# Changing a minibinder against DinB, step by step

The target is the damage-inducible protein DinB from Sphingobacteriaceae, or possibly one domain of it: MHLLTPGLNLFDMIAELIRYSQTADQKIIEIFDQSDKQMPEAEKVFSHVLNAQHIWMKRIIYEHTSYFAWQIHDRKLFERIHLENFLLIVKIFKEVNPEENIMYQNSLGLKYTCKVSDIFVHVVNHSTYHRGQIATLFKSAGIMPPVTDYIILKREGLI

The starting design was a 93-residue minibinder: QKLSDDDDNERRLNRFYRALRRIISDRFSLDNDKVVDLLLKVFDAFERLRSGDSGSNSERDFKILIKYLRELFKAAGGKPSDEEDLIDSLASN

Structure prediction before any mutation:
Amino acid sequence: MHLLTPGLNLFDMIAELIRYSQTADQKIIEIFDQSDKQMPEAEKVFSHVLNAQHIWMKRIIYEHTSYFAWQIHDRKLFERIHLENFLLIVKIFKEVNPEENIMYQNSLGLKYTCKVSDIFVHVVNHSTYHRGQIATLFKSAGIMPPVTDYIILKREGLI
Amino acid sequence: QKLSDDDDNERRLNRFYRALRRIISDRFSLDNDKVVDLLLKVFDAFERLRSGDSGSNSERDFKILIKYLRELFKAAGGKPSDEEDLIDSLASN
Repeated sequence: MHLLTPGLNLFDMIAELIRYSQTADQKIIEIFDQSDKQMPEAEKVFSHVLNAQHIWMKRIIYEHTSYFAWQIHDRKLFERIHLENFLLIVKIFKEVNPEENIMYQNSLGLKYTCKVSDIFVHVVNHSTYHRGQIATLFKSAGIMPPVTDYIILKREGLI
Repeated sequence: QKLSDDDDNERRLNRFYRALRRIISDRFSLDNDKVVDLLLKVFDAFERLRSGDSGSNSERDFKILIKYLRELFKAAGGKPSDEEDLIDSLASN
């Protein structure tokens, strides 16, 4: 029981954030699957969420990326790409030391070093930021956005 | 316009994604080492199907994938339910 241990450890916190992000993203995908409404800006922003998940994971393992950051995907592909991203995230989370630093280059060729645990936090935060934009875009299309508040999903036992 | 082996494989992959989505959404825990190990075996089997087997050994590769998917479902605390029937439907192709 965590109450008998000094604080939550980093591994447990990141695992919960990964599960949260997967669950919250899935609720967005369900809206896209259930609606016939044209929402090209929402699709563009969610495609970016998926692309960023993919790109950051590929950076950790030094593999070529399959998507550009703002590449647009048809909504019919969202579930597949998201599930593939989740599988890769879980594999890296279990196999790579979170304290390890990796090197990457941005599109301008500038080199950066980044800790793997920070990358997981970034990907979760990045998805959360853009889900806020998507919720507004859903409202503008007359669609009720799903509830994706971390504490509500946790309280309901969904994470 | 002929329905090809590619169309049949796409339908099977879509059913696989649906089954896996339900298992992960309802019963997954990253803290359970057995569940995580099985998820990674599902991932490896899936990647082999996608990358190296355009239509020649897809039936055998799907059988391996279904085996690990069933083990994942059971390890994740699955009960006889619509999810198990969905996995069985995928296997019966």

The site was largely helical, with a hydrophobic strip (target Leu83, Phe86, Leu87 and Val90) bordered by charged residues such as Arg19, Arg80, Glu84, Lys91 and Lys94. The binder met it with its first two helices and the loop between them.

Every structure and binding outcome here was computed, not measured. Each step changed the binder's best version so far, called the baseline.

## Step 1: Leu40→Arg

The predicted affinity of Leu40→Arg came out behind the starting design's. In helix 2, leucine had rested against target Val90 and Lys91, whereas arginine only grazed Leu87 and Lys91. The binder shifted, gaining polar contacts elsewhere but losing Tyr17's hydrogen bond to target Glu84. A positive charge probably fitted poorly beside Lys91.

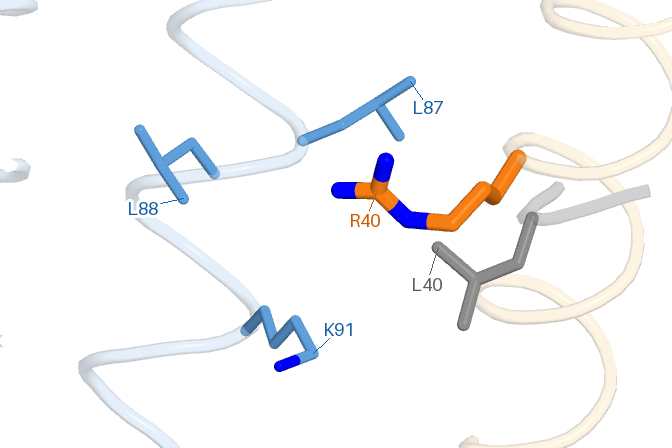
Leu40→Arg near target Leu87, Leu88 and Lys91, with the old binder laid onto the new pose (old side chain gray, new orange, target blue). Each close-up shows one of several predicted models, with close polar atoms joined by dashes; some don't hold up in repeat predictions, and the text doesn't count them.

## Step 2: Ser89→Ala

Benchmarked against the baseline, Ser89→Ala ranked about equally for predicted binding. Neither side chain at this helix 4 position touched the target steadily, and serine stayed.

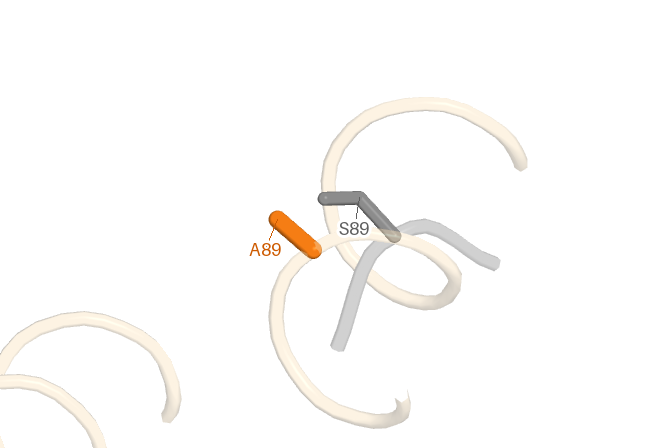
Ser89→Ala, with no target residue close enough to draw.

## Step 3: Arg50→Lys

With Arg50→Lys, modelled binding improved, making this the new baseline. Both residues formed a salt bridge from helix 2 to target Glu84, so the charge pairing survived. The contacts did not explain why lysine did better.

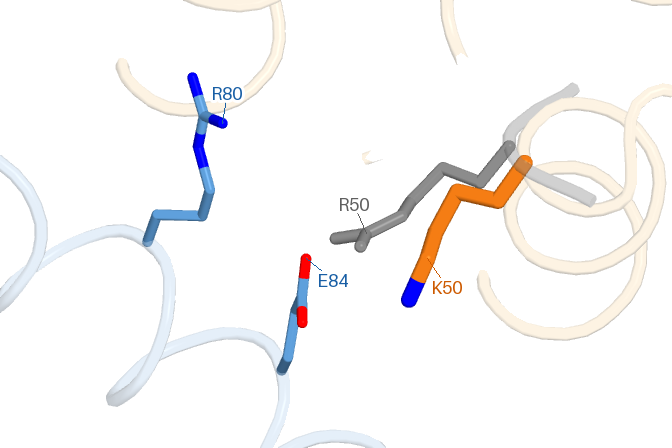
Arg50→Lys beside target Arg80 and Glu84.

## Step 4: Asp31→Thr + Leu40→Val + Phe43→His

This variant's computed affinity came out ahead, and all three changes were carried forward. In the loop, Thr31 settled against target Asp12, where aspartate had made no steady contact. Val40 kept leucine's contacts with target Lys91 and Lys94 but released Val90. His43, like phenylalanine, lay against target Leu87, Leu88 and Lys91.

Elsewhere, binder Asp26 gained a backbone hydrogen bond to target Arg19. Removing a negative charge near Asp12 may have helped, but no single change could be credited.

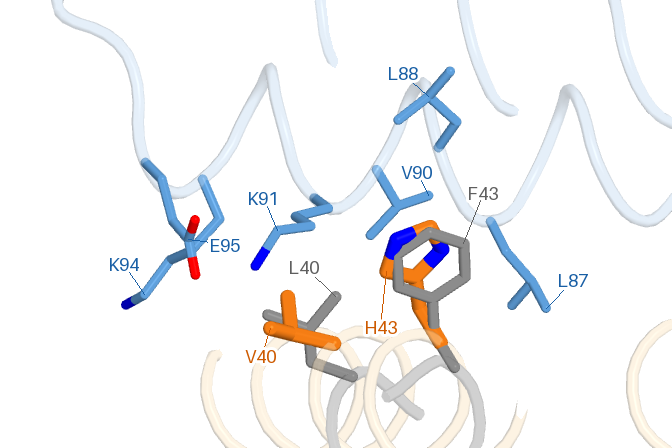
Leu40→Val and Phe43→His among target Leu87, Leu88, Val90, Lys91, Lys94 and Glu95.

## Step 5: Val40→Trp

Against the new baseline, Val40→Trp ranked far lower for predicted binding. Valine had nestled against target Lys91 and Lys94; with tryptophan, the binder could not be placed reliably. The large indole ring probably needed more room than the facing helices allowed.

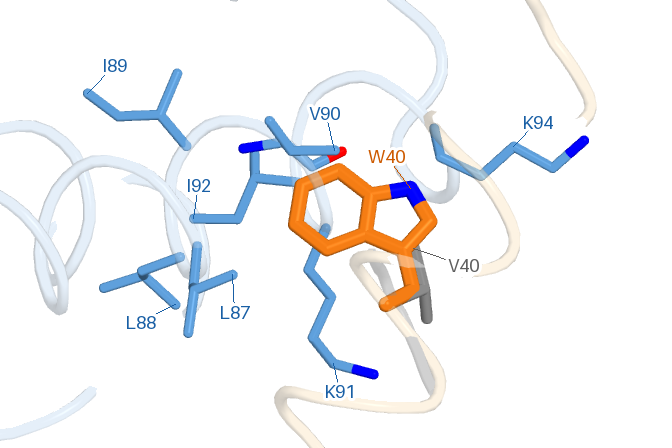
Val40→Trp laid onto the earlier design's pose, near target Leu87, Val90, Lys91 and Lys94.

## Step 6: Arg27→Leu

Modelled binding held roughly steady with Arg27→Leu, and arginine stayed. In the loop, it had touched target Gly157. Leucine instead met target Phe86 and hydrogen-bonded through the backbone to Arg19, while binder Asp26 and Phe28 lost their Arg19 contacts. Gains and losses apparently cancelled.

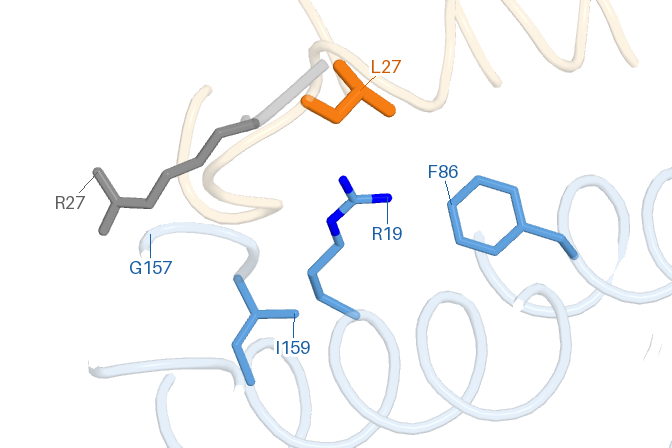
Arg27→Leu with target Arg19, Phe86, Gly157 and Ile159.

## Step 7: Leu20→Phe

The expected affinity of Leu20→Phe fell behind the baseline's. Both side chains reached from helix 1 to target Leu83 and Leu87, so the ring found no new partner. Meanwhile, binder Glu10 and Arg21 lost their salt bridges to target Arg80 and Glu30, suggesting that the extra bulk disturbed the helix's seating.

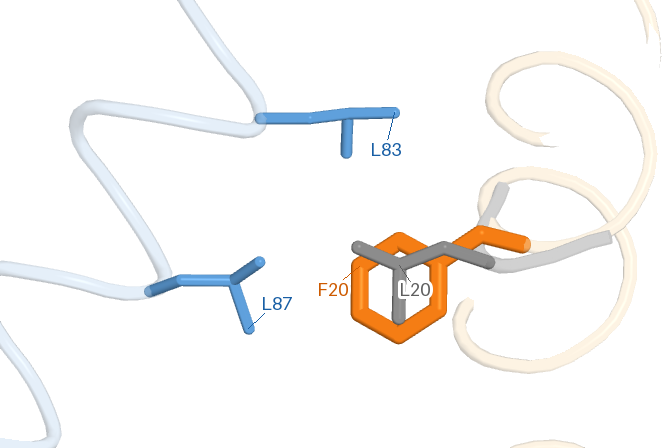
Leu20→Phe against target Leu83 and Leu87.

## Step 8: Arg27→Phe

Compared with the baseline, Arg27→Phe ranked much lower for predicted binding. Phenylalanine gave up target Gly157 and only brushed Arg19, while binder Asp26 and Phe28 again lost hold of Arg19. Unlike leucine, it gained neither the backbone bond nor Phe86 in exchange, which may explain the difference.

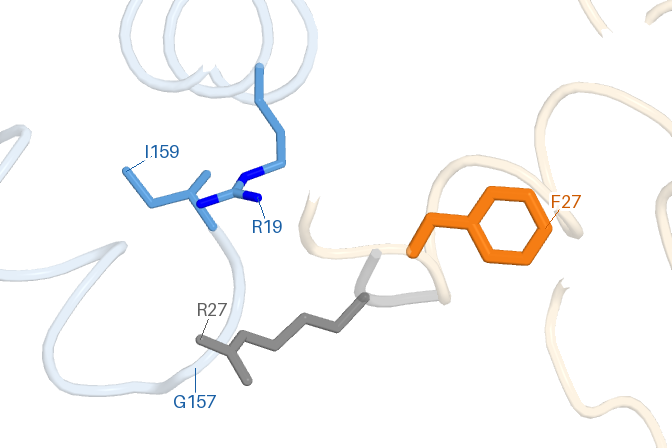
Arg27→Phe near target Arg19, Gly157 and Ile159.

## Step 9: Asp26→Gly + Val40→Phe + His43→Lys

With these changes, computed binding deteriorated sharply. Gly26 kept the backbone hydrogen bond to target Arg19. Phe40 traded target Lys94 for Val90, and Lys43 retained Leu87 but lost Leu88 and Lys91. Binder Leu30 and Leu39 also came off target Phe86.

Bulk at position 40, a positive charge near Lys91 and a more flexible loop were all plausible causes, but this step could not separate them.

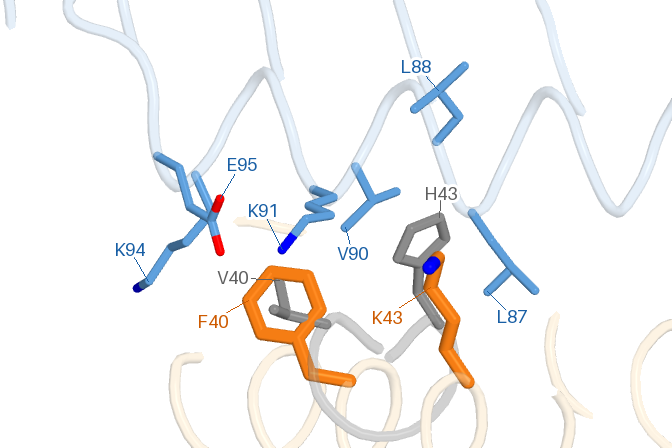
Val40→Phe and His43→Lys facing target Leu87, Leu88, Val90, Lys91 and Lys94.

## Step 10: Val36→Phe

The predicted affinity of Val36→Phe trailed the baseline's. In helix 2, valine had touched only target Lys94, while phenylalanine also reached Phe11, Val90 and Phe93. These contacts looked favorable and did not explain the drop, a reminder that touching more of a target need not help.

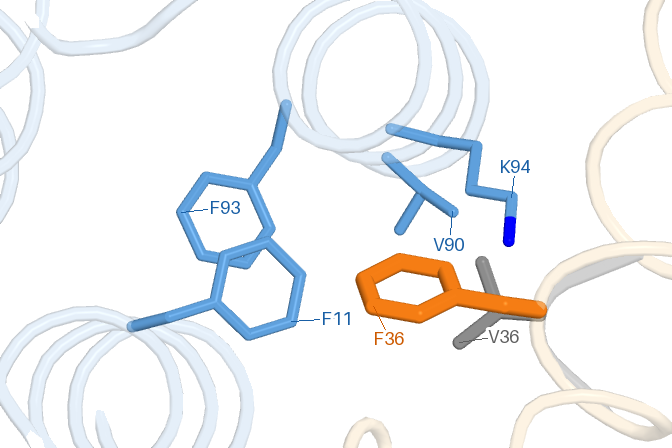
Val36→Phe among target Phe11, Val90, Phe93 and Lys94.

## Step 11: Asp26→Asn

Set against the baseline, Asp26→Asn ranked higher for predicted binding and replaced it. This loop position kept its backbone hydrogen bond to target Arg19, while binder Arg21 lost its salt bridge to target Glu30. Asparagine offers nearly the same shape without the charge, but the contacts gave no clear reason for the gain.

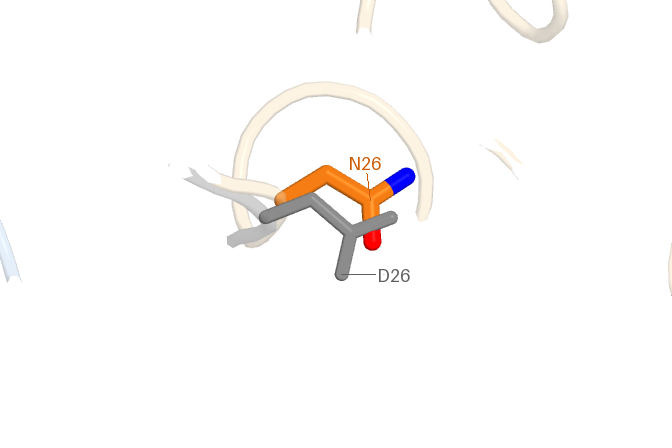
Asp26→Asn, with no target residue near enough to be shown.

## Step 12: Arg27→Pro + Val42→Thr + Leu65→Ile

Modelled binding stayed about level with this trio, and none was kept. Arg27 had hydrogen-bonded to the backbone of target Gly157, whereas proline only skimmed Arg19, Gly157 and Leu158. Thr42 lost valine's contact with target Leu87, which binder Leu39 picked up. Position 65, in helix 3, made no steady target contact either way.

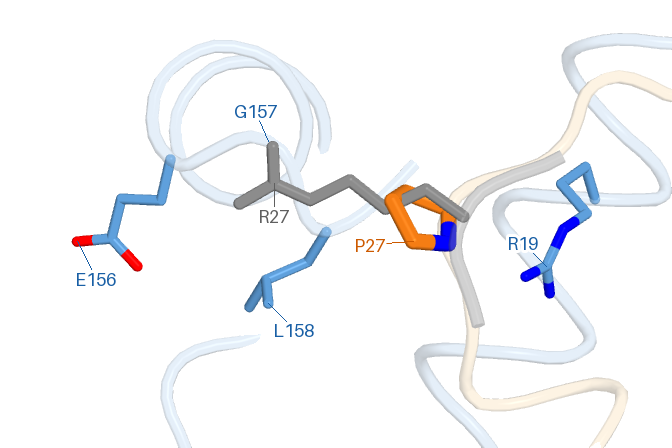
Arg27→Pro near target Arg19, Glu156, Gly157 and Leu158.

## Step 13: Val42→Thr

The computed affinity of Val42→Thr alone came out about even with the baseline's. Swapping a methyl for a hydroxyl left this helix 2 residue just grazing target Leu87, so valine's firmer contact seemed to matter little. Valine stayed.

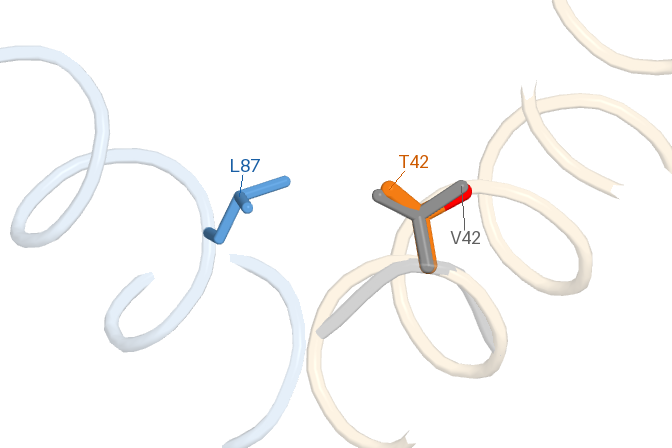
Val42→Thr beside target Leu87.

## Step 14: Asn14→Asp

Benchmarked against the baseline, Asn14→Asp ranked much the same for predicted binding and was not adopted. Asparagine had hydrogen-bonded from helix 1 to target Arg80. Aspartate, despite its complementary charge, made no steady contact, suggesting that the original bond contributed little.

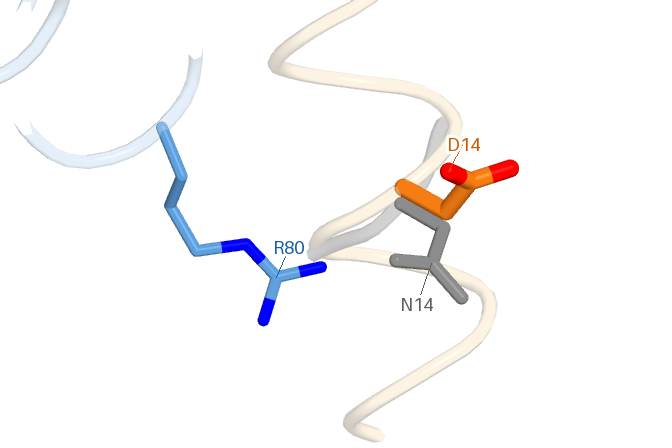
Asn14→Asp near target Arg80.

## Step 15: Lys79→Asp

Expected binding held about steady with Lys79→Asp. Neither residue at this loop position engaged the target consistently, which probably explained why reversing the charge mattered so little. Lysine stayed.

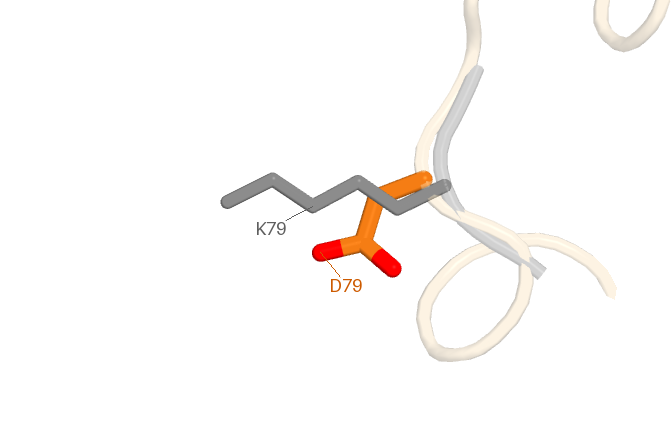
Lys79→Asp, with no target residue within drawing range.

## Step 16: Leu30→Ala

The predicted affinity of Leu30→Ala came out far behind the baseline's. From the loop, leucine had reached target Ala15, Ile18, Arg19, Phe86 and Val90; alanine touched only Ala15 and Phe93. The binder shifted, and its Ile24 lost the backbone hydrogen bond to target Arg19. Leucine evidently served as a hydrophobic anchor that a lone methyl group could not replace.

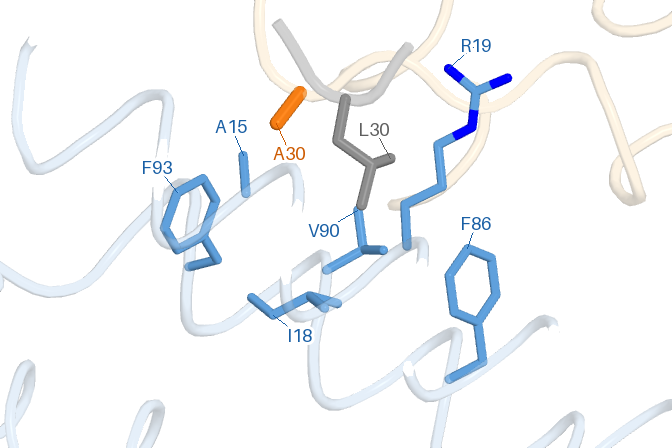
Leu30→Ala among target Ala15, Ile18, Arg19, Phe86, Val90 and Phe93.

## Step 17: Tyr17→Pro

Next to the baseline, Tyr17→Pro ranked far lower for modelled binding. Tyrosine had lain across target Arg80, Leu83 and Glu84, hydrogen-bonding to the last. With proline, no dependable pose emerged. Proline removes the ring and hydroxyl and also tends to break helices, so lost contacts, a distorted helix 1 or both could have been responsible.

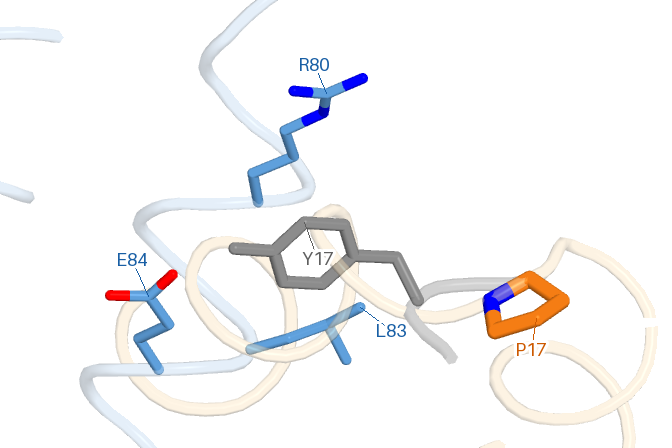
Tyr17→Pro laid onto the earlier design's pose, near target Arg80, Leu83 and Glu84.

## The final design

The best design was the one from step 11, carrying Asp26→Asn + Asp31→Thr + Leu40→Val + Phe43→His + Arg50→Lys. It ranked far above the start for predicted binding, with a confidently modelled interface.

Its sequence was: QKLSDDDDNERRLNRFYRALRRIISNRFSLTNDKVVDLLVKVHDAFERLKSGDSGSNSERDFKILIKYLRELFKAAGGKPSDEEDLIDSLASN

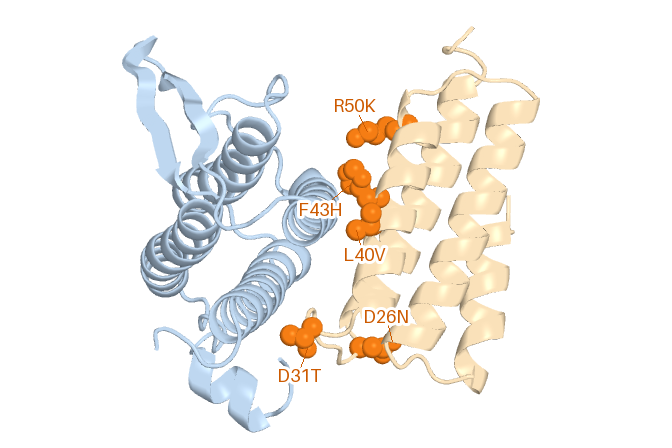
The final complex, with the target pale blue, the binder pale orange and side chains that differ from the start as orange spheres.

## What this target wants from a binder

The predictions favor hydrophobic side chains of the right size along the target's strip. Binder Leu30 appeared to anchor the loop between target Ala15, Ile18, Phe86 and Val90, while Leu20 covered Leu83 and Leu87. Tyr17 supplied a ring and a hydrogen bond at the Glu84 end, although only proline was tried against it. In helix 2, the favored design had compact valines at 36 and 40 and histidine at 43.

Around the rim, the models favor lysine at binder position 50, paired with target Glu84, and a loop that holds target Arg19 through backbone hydrogen bonds. Asparagine beat aspartate at 26, while Thr31, like Val40 and His43, was supported only as part of a group. The changes tried at 14, 42, 79 and 89 made little difference.

The predictions argue against shrinking binder Leu30, putting proline at 17, placing arginine at 40 beside target Lys91, or introducing bulky aromatic rings at 20, 27, 36 or 40.